Engineer: The target is phosphopantetheine adenylyltransferase from Beijerinckia indica subsp. indica.

Target sequence: MSLVALYTGSFDPLTLGHMDVIGNAAVLCDEVIVAIGVNPSKTPLFTAQERITLIESACGPLFASHACKLSVRLFSGLAVEAAREAGAQLLVRGLRDGSDLDFEMQMASMNRVMAPDIQTIFFPAAPAVRHITATLVRQVATMGGDASPFVPPVVAAALAQKTSLPS

Starting minibinder: MKIYFIDLDDPSVDLKEFIKEQMAIFDKENADIPPGENNLIIIIFKEGKELEITVSSEKERRNQ

Analyst: Every structure and binding outcome we discuss is a computed prediction rather than a measurement.

Engineer: What happens with Ile41Lys and Ile42Arg, in the binder's second strand?

Analyst: Ile41 rests against the target's Met105 and Phe122, while Ile42 contacts its Gln119 and Ile121 and pairs backbones with Phe122. The result is a large predicted loss. No reliable binding pose emerges, probably because this mostly nonpolar surface accommodates charges poorly.

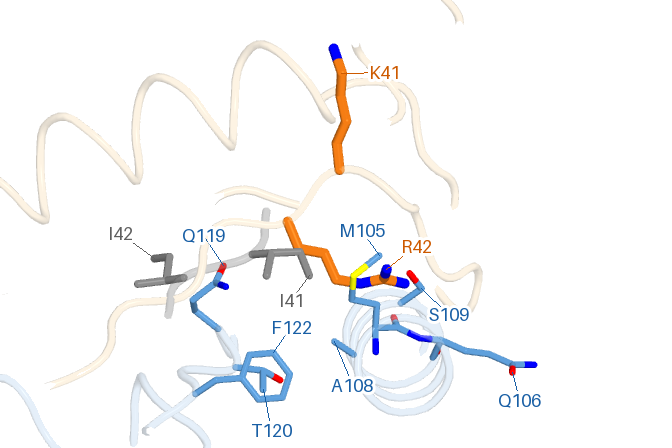
Ile41Lys and Ile42Arg are overlaid on the earlier pose, with old side chains gray, new ones orange, and target residues, including Met105 and Phe122, blue. Here and below, any dashes link polar atoms that lie close in one sampled model; the discussion ignores those that don't recur across predictions.

Engineer: And Leu51Glu with Ile53Glu, in the third strand?

Analyst: Leu51 touches target Pro124, and Ile53 target Leu101. Predicted affinity is lower. The binder's placement becomes uncertain, plausibly because carboxylates must shed water to cover these nonpolar residues.

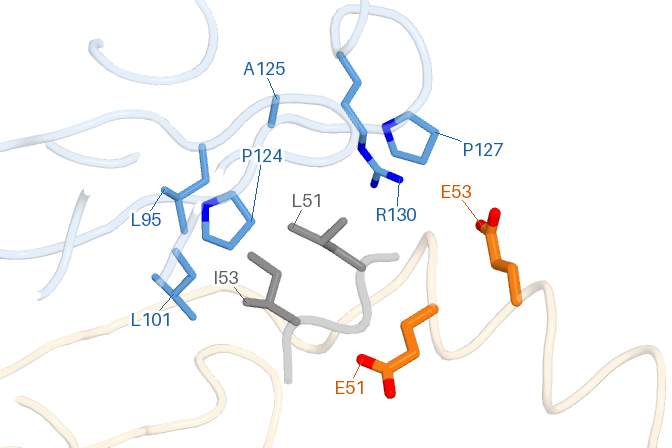
Leu51Glu and Ile53Glu are overlaid on the earlier pose near target Leu101 and Pro124.

Engineer: What about Leu40Phe alone?

Analyst: Leu40, in the second strand, lies against target Gln119 and hydrogen-bonds to it through its own backbone. The variant is predicted to bind far more weakly. It has no dependable pose, suggesting that the rigid ring fits badly here despite being hydrophobic.

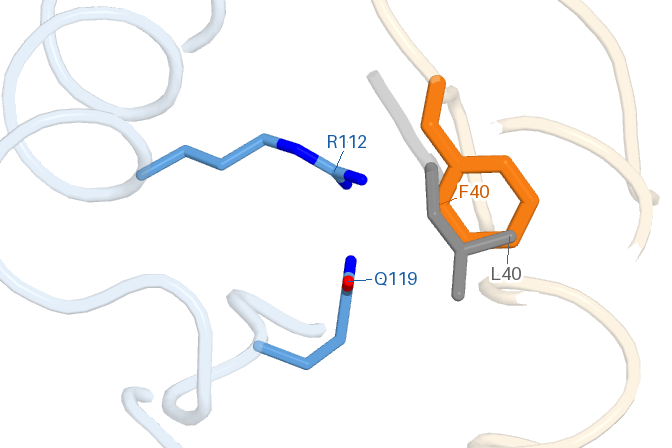
Leu40Phe is shown with target Arg112 and Gln119.

Engineer: How do Glu50Leu and Ile53Val fare?

Analyst: In the third strand, Glu50's backbone hydrogen-bonds to target Arg130, and Ile53 meets target Leu101. Predicted affinity is much lower. No convincing complex forms. Valine may reach the target less well, but either edit could be responsible.

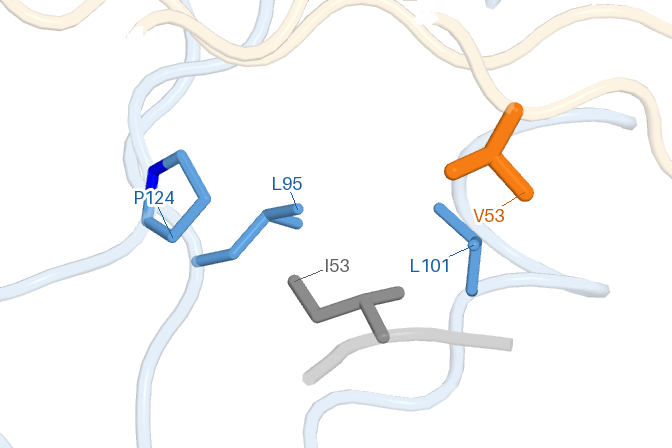
Ile53Val is overlaid on the earlier pose near target Leu95, Leu101 and Pro124.

Engineer: What do Lys20Arg and Phe45Gln do?

Analyst: Lys20, in the first helix, touches target Leu3 and hydrogen-bonds to the backbone of target Met1. Phe45, in the second strand, covers target Pro124. Together the edits give a predicted loss. The pose is too uncertain for contacts to explain why.

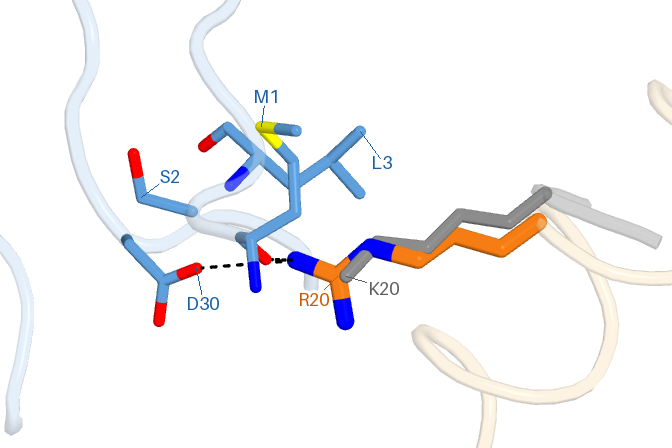
Lys20Arg is shown with target Met1, Leu3 and Asp30.

Engineer: And Gly36Thr with Ile42Asn?

Analyst: Loop residue Gly36 grazes the target's Ser109, Arg112 and Val113, while Ile42 sits against its Gln119 and Ile121 and pairs with Phe122. The predicted loss is large. The binder finds no clear placement. Asparagine may be too polar for the strand, or the loop may need glycine's flexibility.

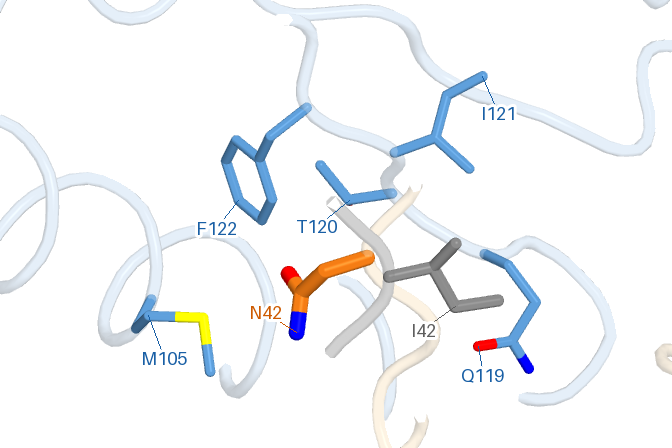
Ile42Asn is shown with target Gln119, Ile121 and Phe122.

Engineer: What comes of Ile41Thr and Phe45Arg?

Analyst: Ile41 contacts target Met105 and Phe122, and Phe45 target Pro124. This variant is predicted to bind more tightly and becomes the reference. Thr41 keeps only Phe122, and Arg45 just brushes Pro124. Binder Lys16 and Asn39 settle against target Asp30 and Ser109, respectively, but other contacts disappear, so the gain has no obvious explanation.

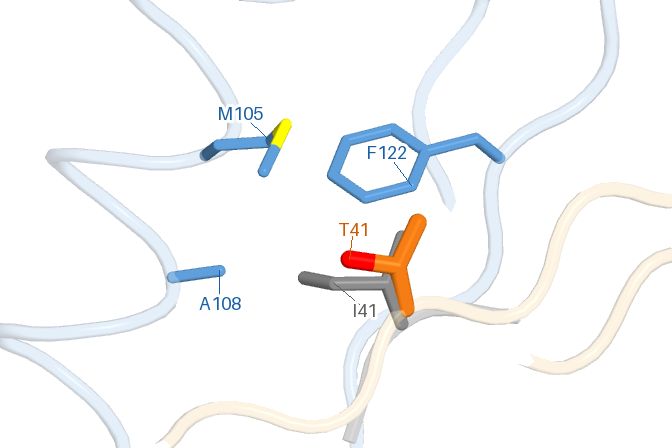
Ile41Thr is shown with target Met105, Ala108 and Phe122.

Engineer: From there, what about Asn39Asp and Thr41Ile?

Analyst: Loop residue Asn39 hydrogen-bonds to target Ser109, and Thr41 touches target Phe122. Predicted affinity is higher, so the reference now carries Asp39, Arg45 and the restored Ile41. Asp39 keeps the hydrogen bond and adds contact with target Arg112, while Ile41 meets target Met105. An acid near arginine and a hydrocarbon against methionine could both help.

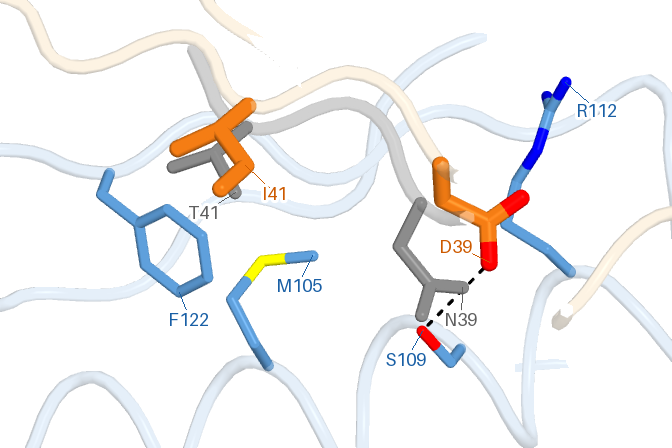
Asn39Asp and Thr41Ile are shown with target Met105, Ser109, Arg112 and Phe122.

Engineer: How about Leu8Ile and Asp39Tyr?

Analyst: Both sit in loops, Leu8 against target Val27 and Asp39 against target Ser109 and Arg112. The pair brings a large predicted loss. No trustworthy pose remains. Tyrosine may crowd a site suited to small polar residues, though the branching of Ile8 could also matter.

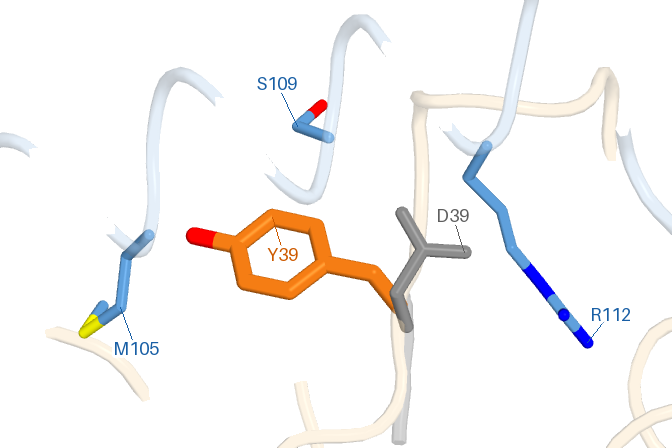
Asp39Tyr is shown with target Met105, Ser109 and Arg112.

Engineer: And Ile41Tyr with Ile43Leu, in the second strand?

Analyst: Ile41 touches target Met105, and Ile43 target Phe122 and Pro124. The variant is predicted to bind more weakly. Those contacts persist and Tyr41 adds Phe122, but binder Glu58 loses a hydrogen bond to target Ser109. Side-chain shape may matter more here than added contact.

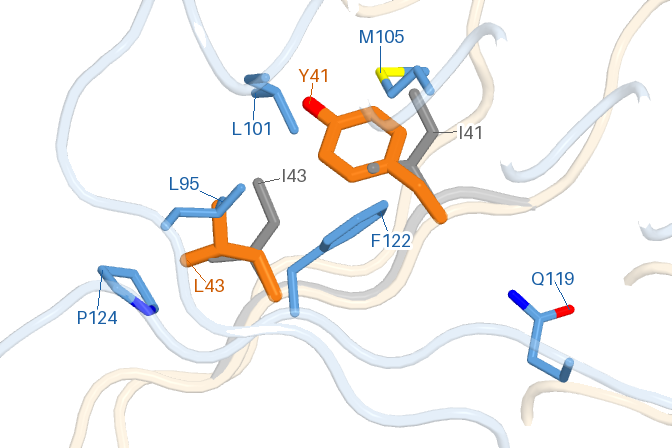
Ile41Tyr and Ile43Leu are shown with target Met105, Phe122 and Pro124.

Engineer: What does Lys16Phe do in the first helix?

Analyst: Lys16 lies along the target's Leu28 and Cys29 and forms a salt bridge with its Asp30. Predicted affinity is about the same, so the reference keeps lysine. Phe16 instead meets target Met1, Leu3 and Gln89, perhaps trading the charge pair for packing of similar value.

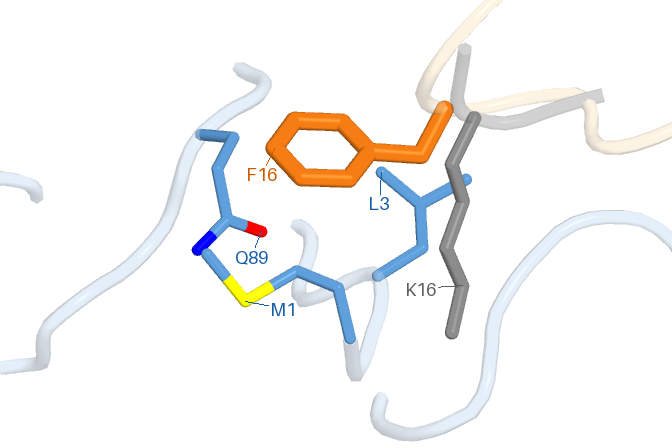
Lys16Phe is shown near target Met1, Leu3 and Gln89, with the old binder overlaid on the new pose.

Engineer: What about Pro35Met and Arg61Ile?

Analyst: Loop residue Pro35 touches target Arg112 and Pro116. Arg61, in the second helix, contacts target Leu101 and forms a salt bridge with target Asp102. Predicted binding is essentially unchanged, and neither edit is kept. Met35 adds target Val113, and Ile61 adds target Met105. Binder Arg62 takes over the salt bridge, which may cushion the change.

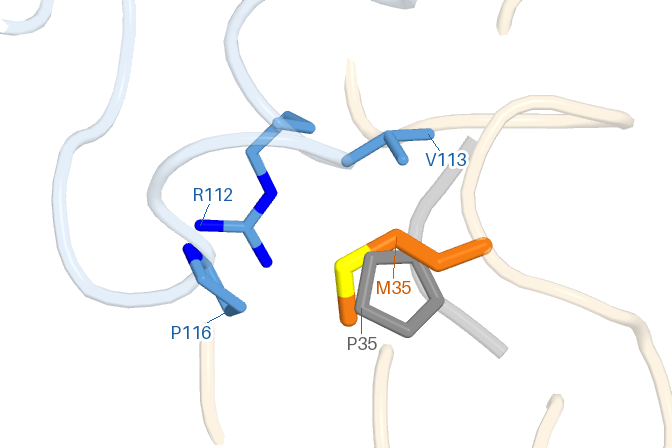
Pro35Met is shown with target Arg112, Val113 and Pro116.

Engineer: And Lys20His with Arg61Pro?

Analyst: Lys20 engages target Met1 and Leu3, and Arg61 target Leu101 and Asp102. This is a predicted loss. His20 scarcely reaches Leu3, and Pro61 makes no lasting target contact. Losing either set of interactions could be costly, and proline may also disturb the helix.

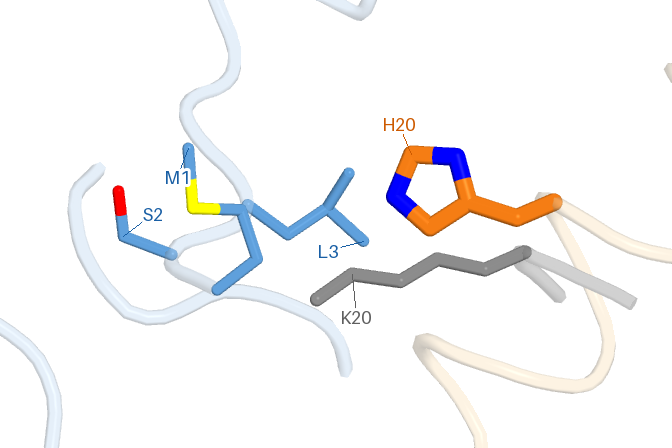
Lys20His is shown with target Met1, Ser2 and Leu3.

Engineer: How does Leu40Val compare with the reference?

Analyst: Leu40 both nestles against target Gln119 and hydrogen-bonds to it. Predicted affinity is far lower. Val40 retains the backbone hydrogen bond but loses the packing. Since phenylalanine also fares badly, leucine's particular shape seems important, although the modest contact changes hardly explain so large an effect.

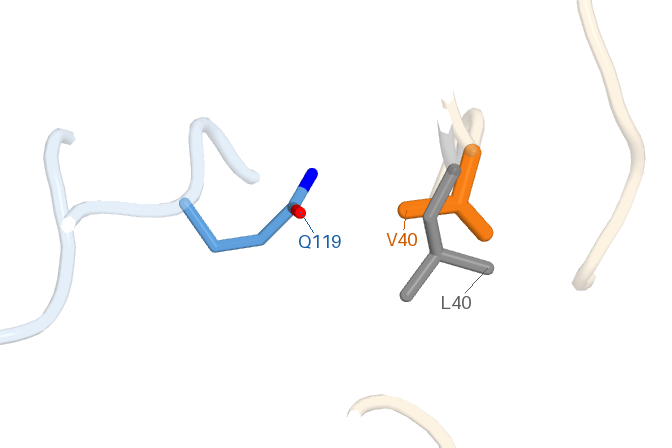
Leu40Val is shown with target Gln119.

Engineer: What happens with Met23Arg, in the first helix?

Analyst: Met23 rests on target Leu90 and Gln119. The edit gives a predicted gain and joins the reference. Arg23 hydrogen-bonds to Gln119 and lies against target Arg112 despite their like charges, while binder Ile19 picks up Leu90 and Gln119. The new bond and packing probably outweigh the repulsion.

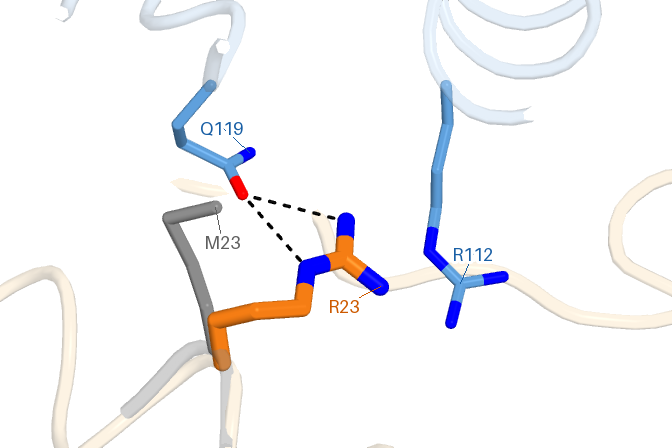
Met23Arg is shown near target Arg112 and Gln119, with the old binder overlaid on the new pose.

Engineer: And Asp14Trp with Glu58Asn?

Analyst: Loop residue Asp14 only skims target Met1, and Glu58, in the second helix, leans on target Met105. The variant is predicted to bind more weakly. Trp14 finds no stable partner on the target. Asn58 hydrogen-bonds to target Ser109, while binder Asp39 loses its hold on Ser109 and Met105, so the new bond may displace a more useful one.

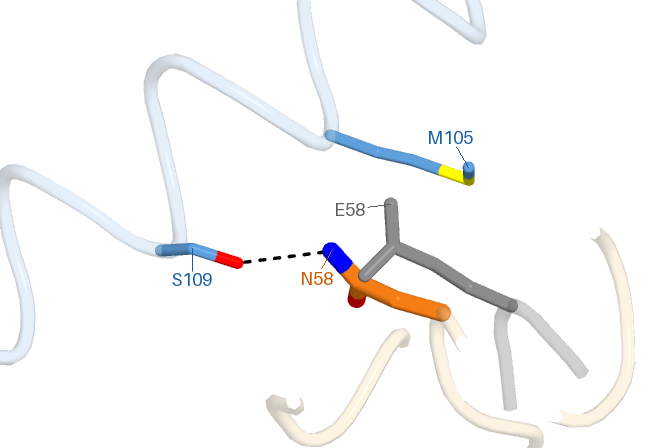
Glu58Asn is shown with target Met105 and Ser109.

Engineer: What about Glu58Leu by itself?

Analyst: Glu58 again starts against target Met105. Predicted affinity is lower. Leu58 preserves that contact, but binder Arg61 loses its salt bridge to target Asp102 and its hydrogen bond to the backbone of target Gly98. Glutamate may help organize the surrounding polar contacts, which would also fit the asparagine result.

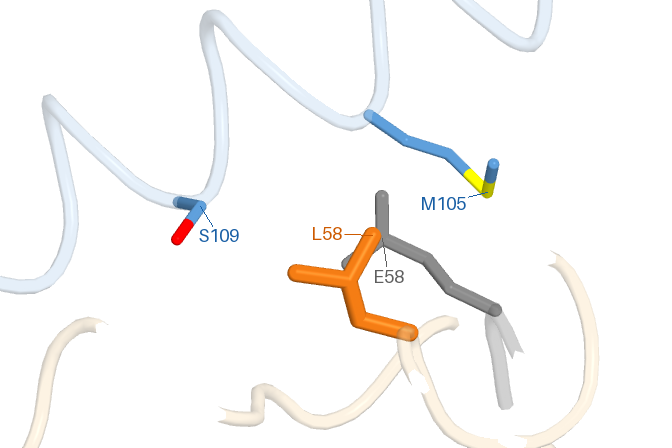
Glu58Leu is shown with target Met105 and Ser109.

Engineer: And Arg23Val?

Analyst: Arg23 contacts target Arg112 and hydrogen-bonds to target Gln119. The outcome is a predicted loss. Val23 still touches Gln119 but cannot make that bond, and binder Ile19 loses target Leu90 and Gln119. Together with the methionine comparison, this suggests that a long hydrogen-bond donor suits the position.

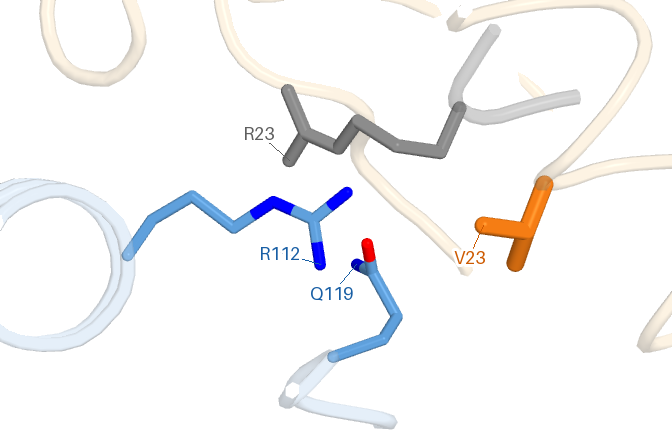
Arg23Val is shown with target Arg112 and Gln119.

Engineer: Which design comes out best overall?

Analyst: The reference carrying Met23Arg, Asn39Asp and Phe45Arg, which is predicted to bind far more tightly than the starting design.

Its sequence: MKIYFIDLDDPSVDLKEFIKEQRAIFDKENADIPPGENDLIIIIRKEGKELEITVSSEKERRNQ

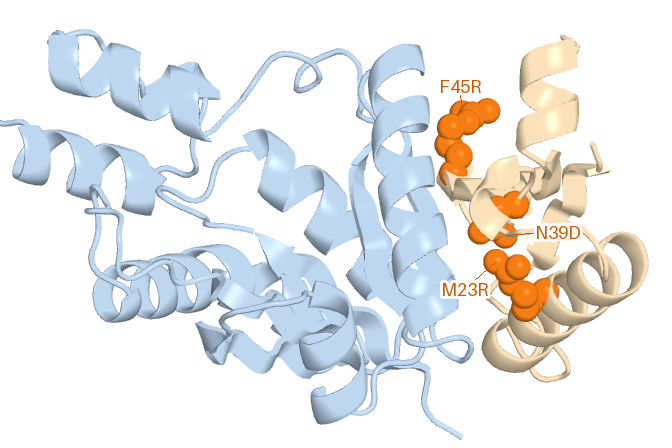
The final complex shows the target in pale blue and the binder in pale orange, with side chains that differ from the start as orange spheres.

Engineer: What does this target want from a binder?

Analyst: The predictions favor a hydrophobic strand, Ile41 through Ile44, that pairs backbones with target Phe122 and covers the target's Met105, Ile121, Phe123 and Pro124. Just before it, at binder position 40, they strongly prefer leucine to phenylalanine or valine.

Around that strand, they favor polar side chains with specific partners. Binder Arg23 hydrogen-bonds to target Gln119, and binder Glu58 sits against target Met105, with single edits supporting both choices. Binder Asp39 bonds to target Ser109, and binder Arg61 pairs with target Asp102, though the evidence for these comes from paired edits. Binder positions 16 and 35 appear more tolerant.

The predictions argue against charge pairs at binder positions 41 and 42 or 51 and 53. Less certainly, they disfavor asparagine at 42, a bulky ring at 39 and proline at 61. They also give little reward for a new contact that comes at the expense of a neighbor's hydrogen bond or salt bridge.